# Designing a helical minibinder against dihydrofolate reductase

The binder covered an alanine-rich helix face on dihydrofolate reductase from Alphaproteobacteria, together with an adjacent strand and nearby loops. The starting design, a 65-residue minibinder, met this surface with two helices. All structures and binding effects described here were computed, not measured.

Target sequence: MSSKSSNTSLHLPKLAMIVARAKNGVIGVDGDLPWRLKGDLKFFKSVTLGKPVIMGRKTWESLPFKPLKGRANLVVSRRHDFDAQGARVFPSLGVAIAAGRAIADQTDVEEVMIIGGGAIYTAAFENVDVLYVTEVNTEPEGDTFFPEIDDDVWTCVEETNHAADEDNDHAFVMRKLVRKPV

Starting design: ISEEDEERMFDYLDTIQSGFMKRLRRLIRALRSGEVNEEEFEEIASEEYRRVMRLFMEVIRNYLA

Predicted structure:
């Protein structure tokens, strides 16, 4: 850092979401995913590694291996009577976000990641700066949806396509979206 | 807020302060090496202090909400 103080950002660490959704917006059915995409799991790890991750209790309980290694695991729940070993539990999303930004700041990380589930996505969507969206080429029936992403508000800055194959049930597109300037 | 919540709030304020001190030490070394002059040092430190106060206020507001 030099005499470039006019370029010194007053930015707090950004709030980002990462989600896989179907073309019809579905992200889950009966508490499960309607697809299997190993390529998306690789993308998820590459985006979230080294960053604080915020999730609801149900998402925490659904993790096959927990805590997510190399990431501070922050769980939102009013309950503390579940196995939270390896995570920090917060009574509200607002507190979890503030704590996540404090951790990111201390560790020189520029993003705090929200990884779900549906209630957490809905609650945080208005305050998010960045979206990492995997668009899955399918339209399953489901009961849990991601909020509508308005193309007038959001612009795609990175995009990668992946064909269906042995390890991936459907074709998908991985996108990074940022809010358009106001 | 509970006594446990208050203690956790202060833990995160300490986390923010730790990050500030790390950056301030780095800036002091830059001053001693001549990489920055005194005017640049004061400007950069003031910007960092304002950023730290924003992080503090975010923590405090959300714990006391």
């Amino acid at each position: 850092m030099s005499s470039k103080s006019s370029n010194t950002s007053l930015h707090l660490p950004k709030l980002a979401m990462i989600v896989a959704r179907a073309k019809n917006g579905v992200i889950g059915v009966d508490g499960d995913l309607p697809w299997r995409l190993k390529g998306d799991l690789k993308f998820f790890k590459s985006v979230t590694l080294g960053k604080p991750v915020i999730m609801g209790r149900k998402t925490w309980e659904s993790l096959p291996f927990k805590p997510l290694k190399g990431r501070a695991n922050l769980v939102v729940s009013r309950r503390h009577d579940f196995d939270a070993q390896g995570a920090r539990v917060f009574p509200s999303l607002g507190v979890a976000i503030a704590a996540g930004r404090a951790i990111a700041d201390q560790t020189d990380v520029e993003e705090v990641m929200i990884i779900g589930g549906g209630a957490i996505y809905t609650a945080a969507f208005e305050n998010v700066d960045v979206l990492y969206v995997t668009e899955v080429n399918t339209e399953p029936e489901g009961d849990t949806f991601f909020p509508e992403i308005d193309d007038d508000v959001w612009t795609c800055v990175e995009e990668t396509n992946h064909a269906a194959d042995e390890d991936n049930d459907h074709a998908f597109v991985m996108r990074k979206l940022v809010r358009k300037p106001v | 807020i509970s006594e446990e919540d208050e203690e956790r709030m202060f833990d995160y304020l300490d986390t923010i302060q730790s990050g500030f001190m790390k950056r301030l030490r780095r800036l002091i070394r830059a001053l001693r090496s001549g990489e920055v002059n005194e005017e640049e040092f004061e400007e950069i430190a003031s910007e960092e202090y304002r950023r730290v106060m924003r992080l503090f206020m975010e923590v405090i507001r959300n714990y006391l909400a």

Each step made several replacements in the template, the best design up to that point, so effects could not be assigned to single residues. Residues belong to the binder unless identified as the target's.

## 1. Positions 35, 51 and 59

Changing glutamate 35 to isoleucine, arginine 51 to histidine and valine 59 to leucine put the design far behind in the prediction. In the template, Arg51 on helix 2 formed a salt bridge with target Asp105 and hydrogen-bonded to the backbone of target His11. Val59 rested on target Ala98, while Glu35, in the loop, was peripheral. The variant could not be placed reliably, but a short, mostly neutral histidine probably could not reproduce the arginine's links.

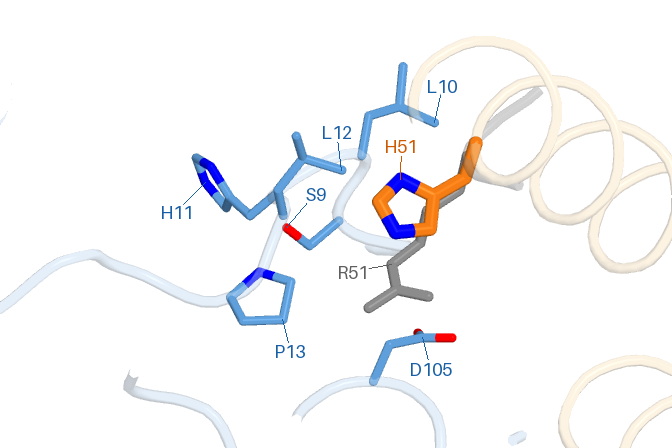
Arginine 51 to histidine, overlaid on the template's pose near target His11 and Asp105, with the old side chain gray, the new one orange and target residues blue. Each close-up shows one of several predicted models, with close polar atoms joined by dashes; the discussion ignores those that don't recur across predictions.

## 2. Positions 12, 15 and 51

Tyrosine 12 to phenylalanine, threonine 15 to isoleucine and arginine 51 to lysine were together expected to hurt. On helix 1, Tyr12 had covered target Phe90, Ala99, Ala102 and Ile103, and Thr15 had touched target Ala102 and Gln106. The replacements removed two hydroxyls and kept the positive charge at 51. Although they were fairly conservative, the modelled arrangement became uncertain, leaving the cause unresolved.

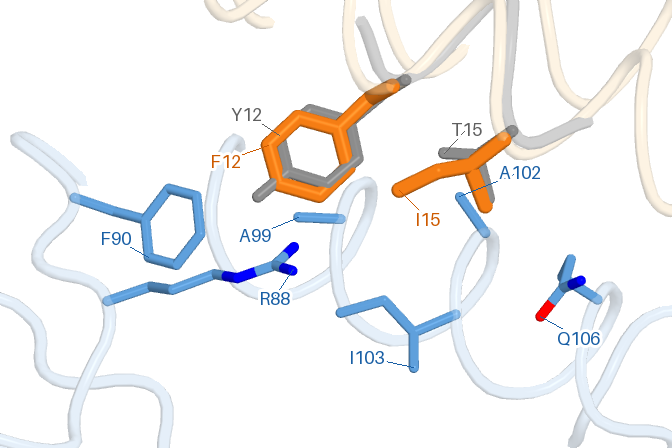
Tyrosine 12 to phenylalanine and threonine 15 to isoleucine, with target Phe90, Ala102 and Gln106.

## 3. Positions 44, 51 and 58

With isoleucine 44 to leucine, arginine 51 to phenylalanine and glutamate 58 to isoleucine, the design came out far behind in the prediction. Ile44 had only grazed the target, but Arg51 and Glu58 had paired with target Asp105 and Arg101, respectively. Nonpolar side chains could supply neither salt bridge, which may explain why no dependable complex emerged.

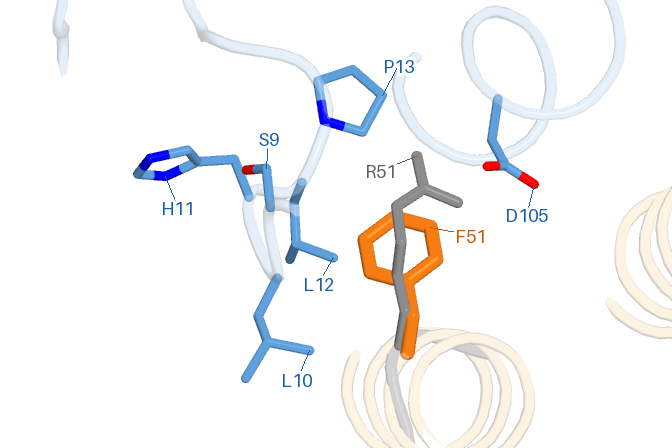
Arginine 51 to phenylalanine, overlaid on the template's pose near target Leu12 and Asp105.

## 4. Positions 15, 47 and 59

This step changed threonine 15 to glutamine, glutamate 47 to arginine and valine 59 to histidine, and was expected to hurt greatly. Glu47 had leaned on target Leu10, while Thr15 and Val59 lay against target Ala102 and Ala98. Alanines let a neighbouring helix approach closely, so larger polar groups may have lacked room. The variant's own contacts could not be established.

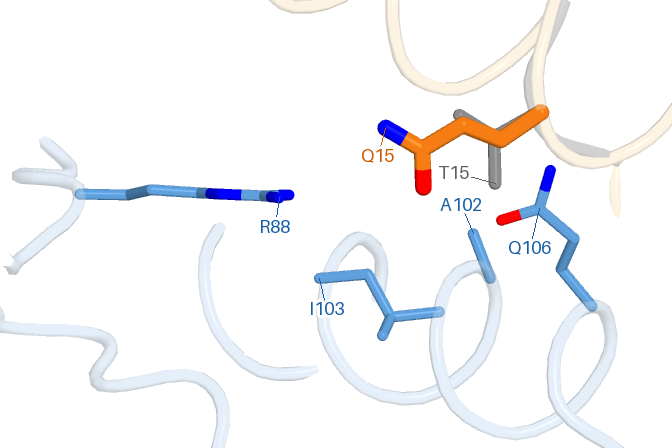
Threonine 15 to glutamine, overlaid on the template's pose beside target Ala102 and Gln106.

## 5. Positions 15, 47 and 62

Changing threonine 15 to valine, glutamate 47 to asparagine and asparagine 62 to alanine brought the design out ahead in the prediction. Val15 kept the contacts with target Ala102 and Gln106, offering a methyl in place of a hydroxyl. Ala62 retained target Val95 but no longer reached target Gly94, and Asn47 largely withdrew from target Leu10. Compact nonpolar groups at 15 and 62 plausibly suited the hydrophobic helix face. All three replacements entered the template.

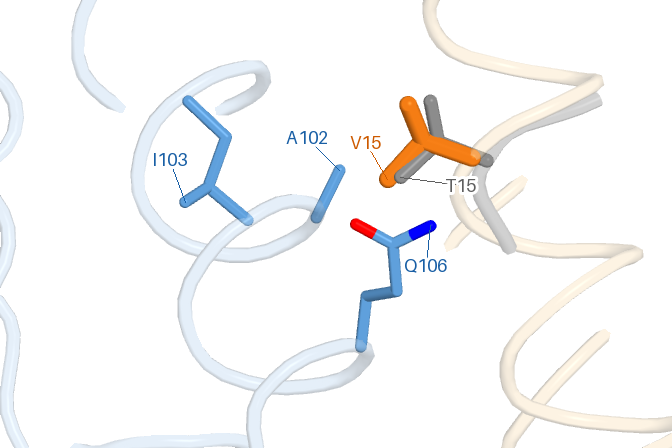
Threonine 15 to valine, with target Ala102, Ile103 and Gln106.

## 6. Positions 23, 55 and 58

The prediction placed arginine 23 to histidine, leucine 55 to serine and glutamate 58 to tyrosine far behind the new template. Arg23 had engaged both the charge and the backbone of target Asp105, Leu55 had nestled among target Leu12, Arg101 and Asp105, and Glu58 had paired with target Arg101. Removing two charges and a central hydrophobic side chain probably accounted for the lack of a settled placement.

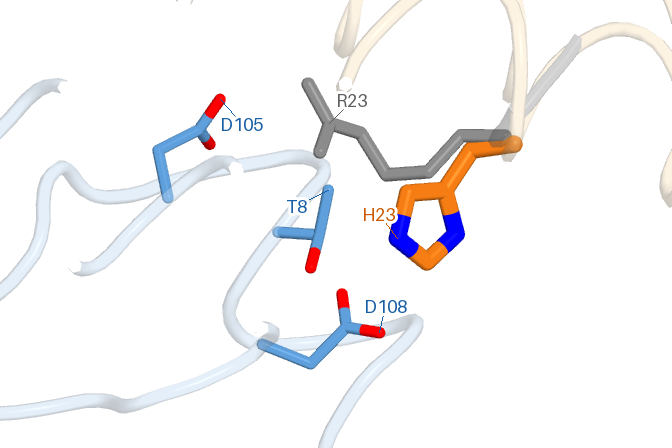
Arginine 23 to histidine, overlaid on the template's pose near target Asp105 and Asp108.

## 7. Positions 48, 55 and 62

Glutamate 48 to aspartate, leucine 55 to aspartate and alanine 62 to phenylalanine were expected to hurt severely. Glu48 had made no lasting contact, whereas Leu55 had touched target Leu12 and Asp105, where a carboxylate would face a hydrophobic group and a like charge. Phenylalanine might also have crowded target Val95, the neighbour of Ala62. No reliable complex was available to check either idea.

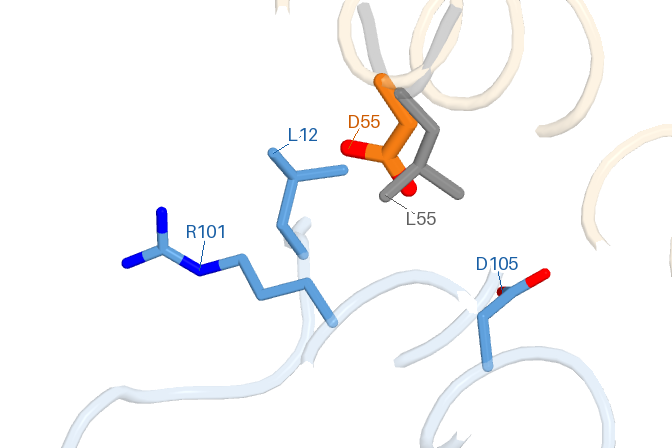
Leucine 55 to aspartate, overlaid on the template's pose among target Leu12, Arg101 and Asp105.

## 8. Positions 10, 11 and 63

With phenylalanine 10 to methionine, aspartate 11 to glutamate and tyrosine 63 to histidine, the design came out far ahead in the prediction. Asp11 had lacked a steady partner, but Glu11, one methylene longer, formed a salt bridge with target Arg88 on the strand. His63 lay on target Val95 as the tyrosine had, and position 10 remained outside the interface.

Elsewhere, Arg8 gained contacts with target Phe90 and Pro91, and Tyr12 with target Ala102. Firmer anchoring of helix 1 was a plausible explanation, though no replacement was tested alone. All three were carried forward.

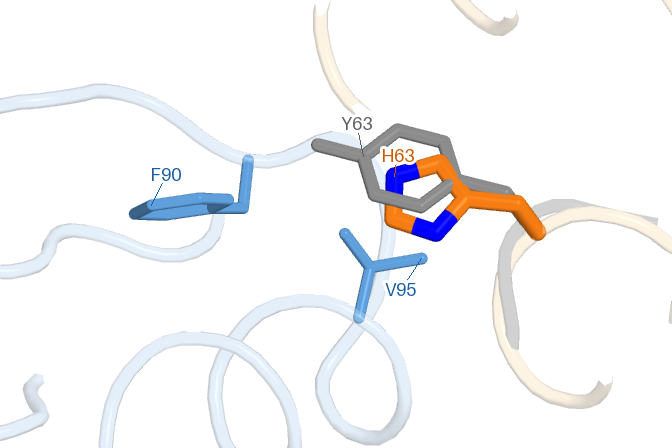
Tyrosine 63 to histidine, with target Phe90 and Val95.

## 9. Positions 11, 23 and 51

Changing glutamate 11 to aspartate, arginine 23 to lysine and arginine 51 to alanine left the design behind in the prediction. Asp11 lost the bridge to target Arg88, again suggesting that length mattered. Lys23 held target Asp105 but not target Asp108. Ala51 merely brushed target Leu12, giving up the bridge to target Asp105 and hydrogen bonds to the backbone of target Ser9 and His11. Tyr12 also lost target Ala102, and Arg54 its hydrogen bond to target Leu10.

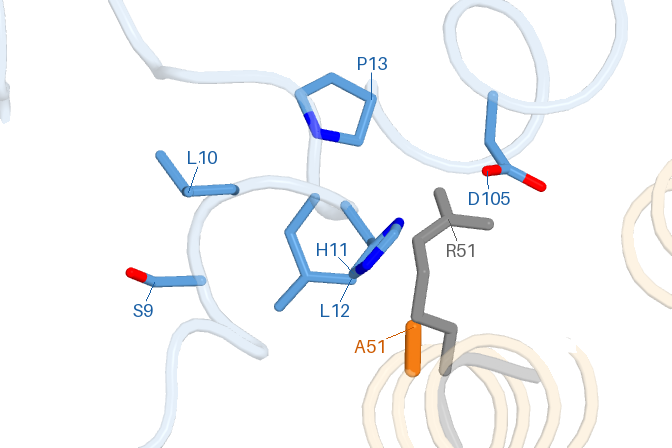
Arginine 51 to alanine, with target Ser9, His11, Leu12 and Asp105.

## 10. Positions 8, 15 and 50

This step combined arginine 8 to phenylalanine, valine 15 to leucine and arginine 50 to lysine, and was expected to hurt. Phe8 kept target Phe90 but exchanged target Pro91 for target Arg88, while position 50 still only skimmed target Leu10. Leu15 added a contact with target Ile103, yet Ser18 lost its hydrogen bond to target Gln106. The larger leucine may have disturbed that bond, one helical turn away.

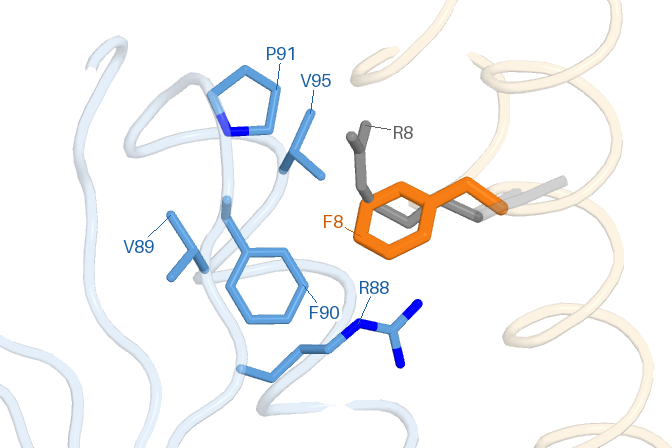
Arginine 8 to phenylalanine, with target Arg88, Phe90 and Pro91.

## 11. Positions 40, 50 and 54

Glutamate 40 to glutamine, arginine 50 to methionine and arginine 54 to leucine came out about level with the template in the prediction. Leu54 preserved the contact with target Leu12 without arginine's hydrogen bond to the backbone of target Leu10. Met50 settled against target Leu10, Arg51 let go of target Ser9 and Leu10, and position 40 stayed unengaged. Nonpolar packing may have offset the lost hydrogen bonds to this target loop. The template was unchanged.

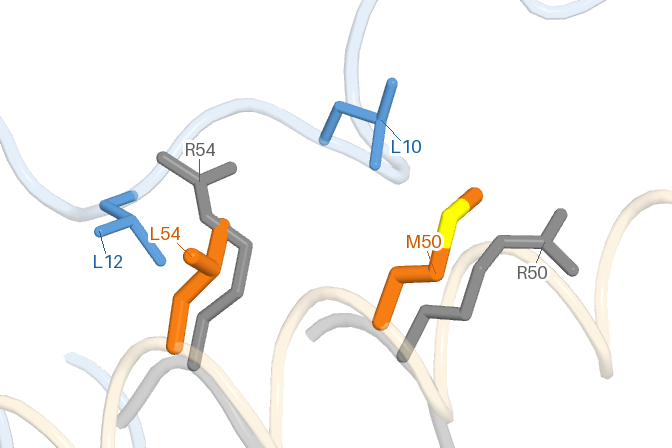
Arginine 54 to leucine and arginine 50 to methionine, with target Leu10 and Leu12.

## 12. Positions 51, 55 and 62

After changing arginine 51 to histidine, leucine 55 to isoleucine and alanine 62 to leucine, the design fell far behind in the prediction. Its position on the target was uncertain. Histidine probably could not sustain the salt bridge to target Asp105. Isoleucine, which branches nearer the backbone than leucine, may have fitted poorly between target Leu12 and Arg101, and Leu62 added bulk where alanine had met target Val95.

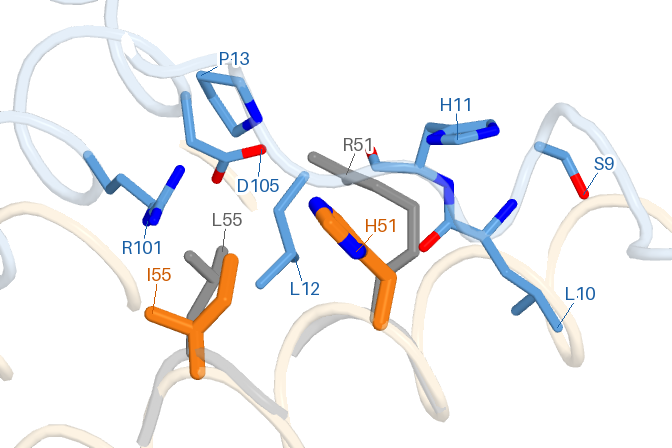
Arginine 51 to histidine and leucine 55 to isoleucine, overlaid on the template's pose near target Leu12, Arg101 and Asp105.

## 13. Positions 15, 16, 26 and 54

Valine 15 to glutamate, isoleucine 16 to serine, arginine 26 to alanine and arginine 54 to valine were expected to hurt greatly. Val15 and Ile16 had both covered target Ala102, a methyl group ill suited to polar partners. Arg26 had paired with target Asp108, and Arg54 had touched target Leu10 and Leu12. No trustworthy placement resulted, perhaps because helix 1 lost hydrophobic packing and a charge pair at once.

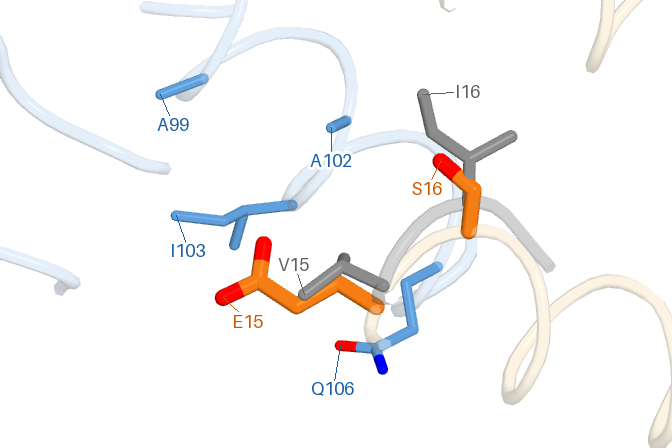
Valine 15 to glutamate and isoleucine 16 to serine, overlaid on the template's pose beside target Ala102 and Gln106.

## 14. Positions 23, 46, 51 and 54

Arginine 23 to lysine, serine 46 to arginine, arginine 51 to lysine and arginine 54 to leucine were together expected to help. Lys23 preserved the salt bridges to target Asp105 and Asp108 and the hydrogen bond to the former's backbone. Lys51 gave up the hydrogen bonds to the target loop but kept the bridge to target Asp105, packing against it and target Leu12. Leu54 also lay on target Leu12, and position 46 still had no steady partner.

The contacts did not fully explain the gain, since Tyr12 lost target Ala102 and Glu48 came near the like charge of target Asp105. All four replacements joined the template, although three had appeared in discarded variants, suggesting that the accompanying changes mattered.

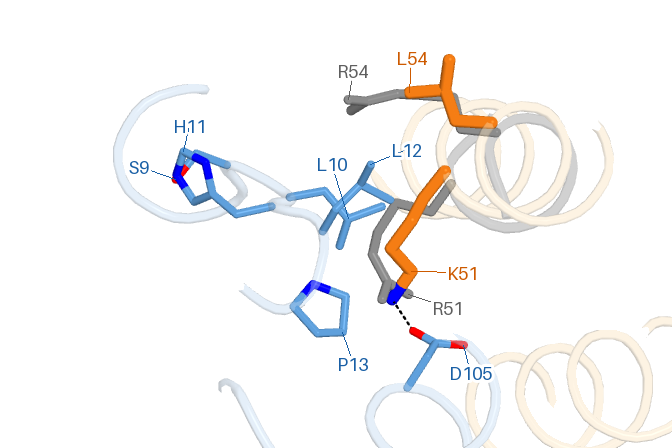
Arginine 51 to lysine and arginine 54 to leucine, with target Leu10, Leu12 and Asp105.

## 15. Positions 39, 58 and 59

With glutamate 39 to isoleucine, glutamate 58 to isoleucine and valine 59 to leucine, the design came out behind in the prediction. Positions 58 and 59 still touched target Ala98, but Ile58 lacked glutamate's packing and salt bridge with target Arg101, a likely source of the decline. Position 39 stayed clear of the target. Lys51 lost target Leu12, and Arg8 traded target Pro91 for a hydrogen bond to the backbone of target Val89.

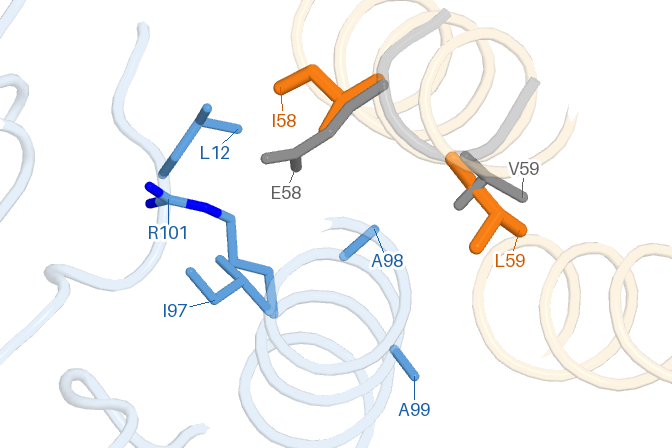
Glutamate 58 to isoleucine and valine 59 to leucine, with target Ala98 and Arg101.

## 16. Positions 16, 40 and 58

The prediction put isoleucine 16 to phenylalanine, glutamate 40 to serine and glutamate 58 to leucine far behind the template. Glu40 had no steady partner, but replacing Glu58 again removed the charge facing target Arg101. An aromatic ring may also have been too large where Ile16 met target Ala102. The modelled complex was too uncertain to distinguish these causes.

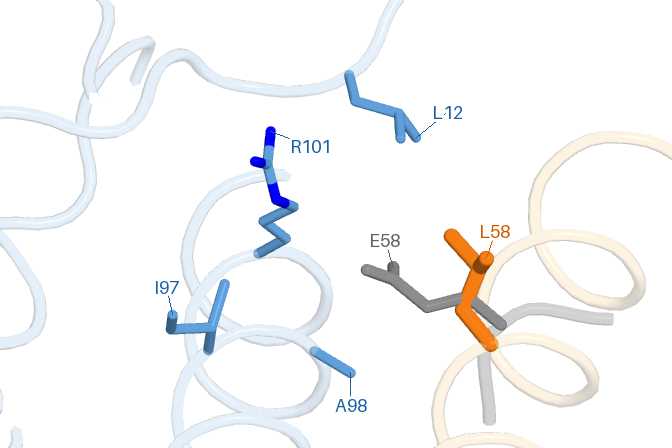
Glutamate 58 to leucine, with target Ala98 and Arg101.

## 17. Positions 39, 47, 55 and 63

Changing glutamate 39 to phenylalanine, asparagine 47 to tyrosine, leucine 55 to lysine and histidine 63 to tryptophan was expected to hurt severely. Neither Glu39 nor Asn47 had held a lasting contact. Lysine would have put a positive charge where Leu55 touched target Leu12 and Arg101, and tryptophan a larger ring where His63 met target Val95. Either might have contributed, but the variant could not be positioned reliably.

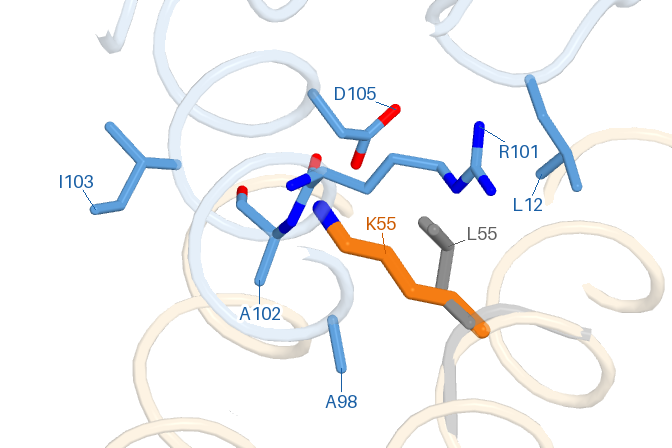
Leucine 55 to lysine, overlaid on the template's pose among target Leu12, Arg101 and Asp105.

## The resulting design and the target's preferences

The best design came from step 14 and carried the replacements of steps 5, 8 and 14. It came out far ahead of the starting design in the prediction, with a confidently modelled interface.

Final design: ISEEDEERMMEYLDVIQSGFMKKLRRLIRALRSGEVNEEEFEEIARNEYRKVMLLFMEVIRAHLA

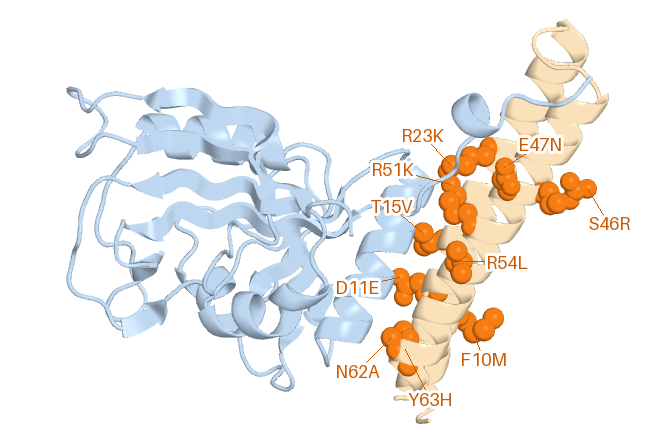
The whole final complex, with the target pale blue, the binder pale orange and side chains that differ from the start as orange spheres.

The predictions favored a close-fitting nonpolar centre. Tyr12 covered target Phe90, Ala99 and Ile103, Val15 and Ile16 met target Ala102, and Leu54 and Leu55 lay on target Leu12. Compact Val59 faced target Ala98, while Ala62 and His63 shared target Val95.

Around that centre, they favored complementary charges with sufficient reach: glutamates at 11 and 58 for target Arg88 and Arg101, and basic residues at 22, 23, 26 and 51 for target Asp105 and Asp108. Lysine sufficed at 23 and 51 in the final combination, and Ser18 added a hydrogen bond to target Gln106.

The predictions disfavored combinations that removed the charge at 51 or 58, replaced Leu55 or Ile16, or put larger side chains at 15, 59 or 62. Because replacements always came in groups, these were recurring patterns rather than isolated effects.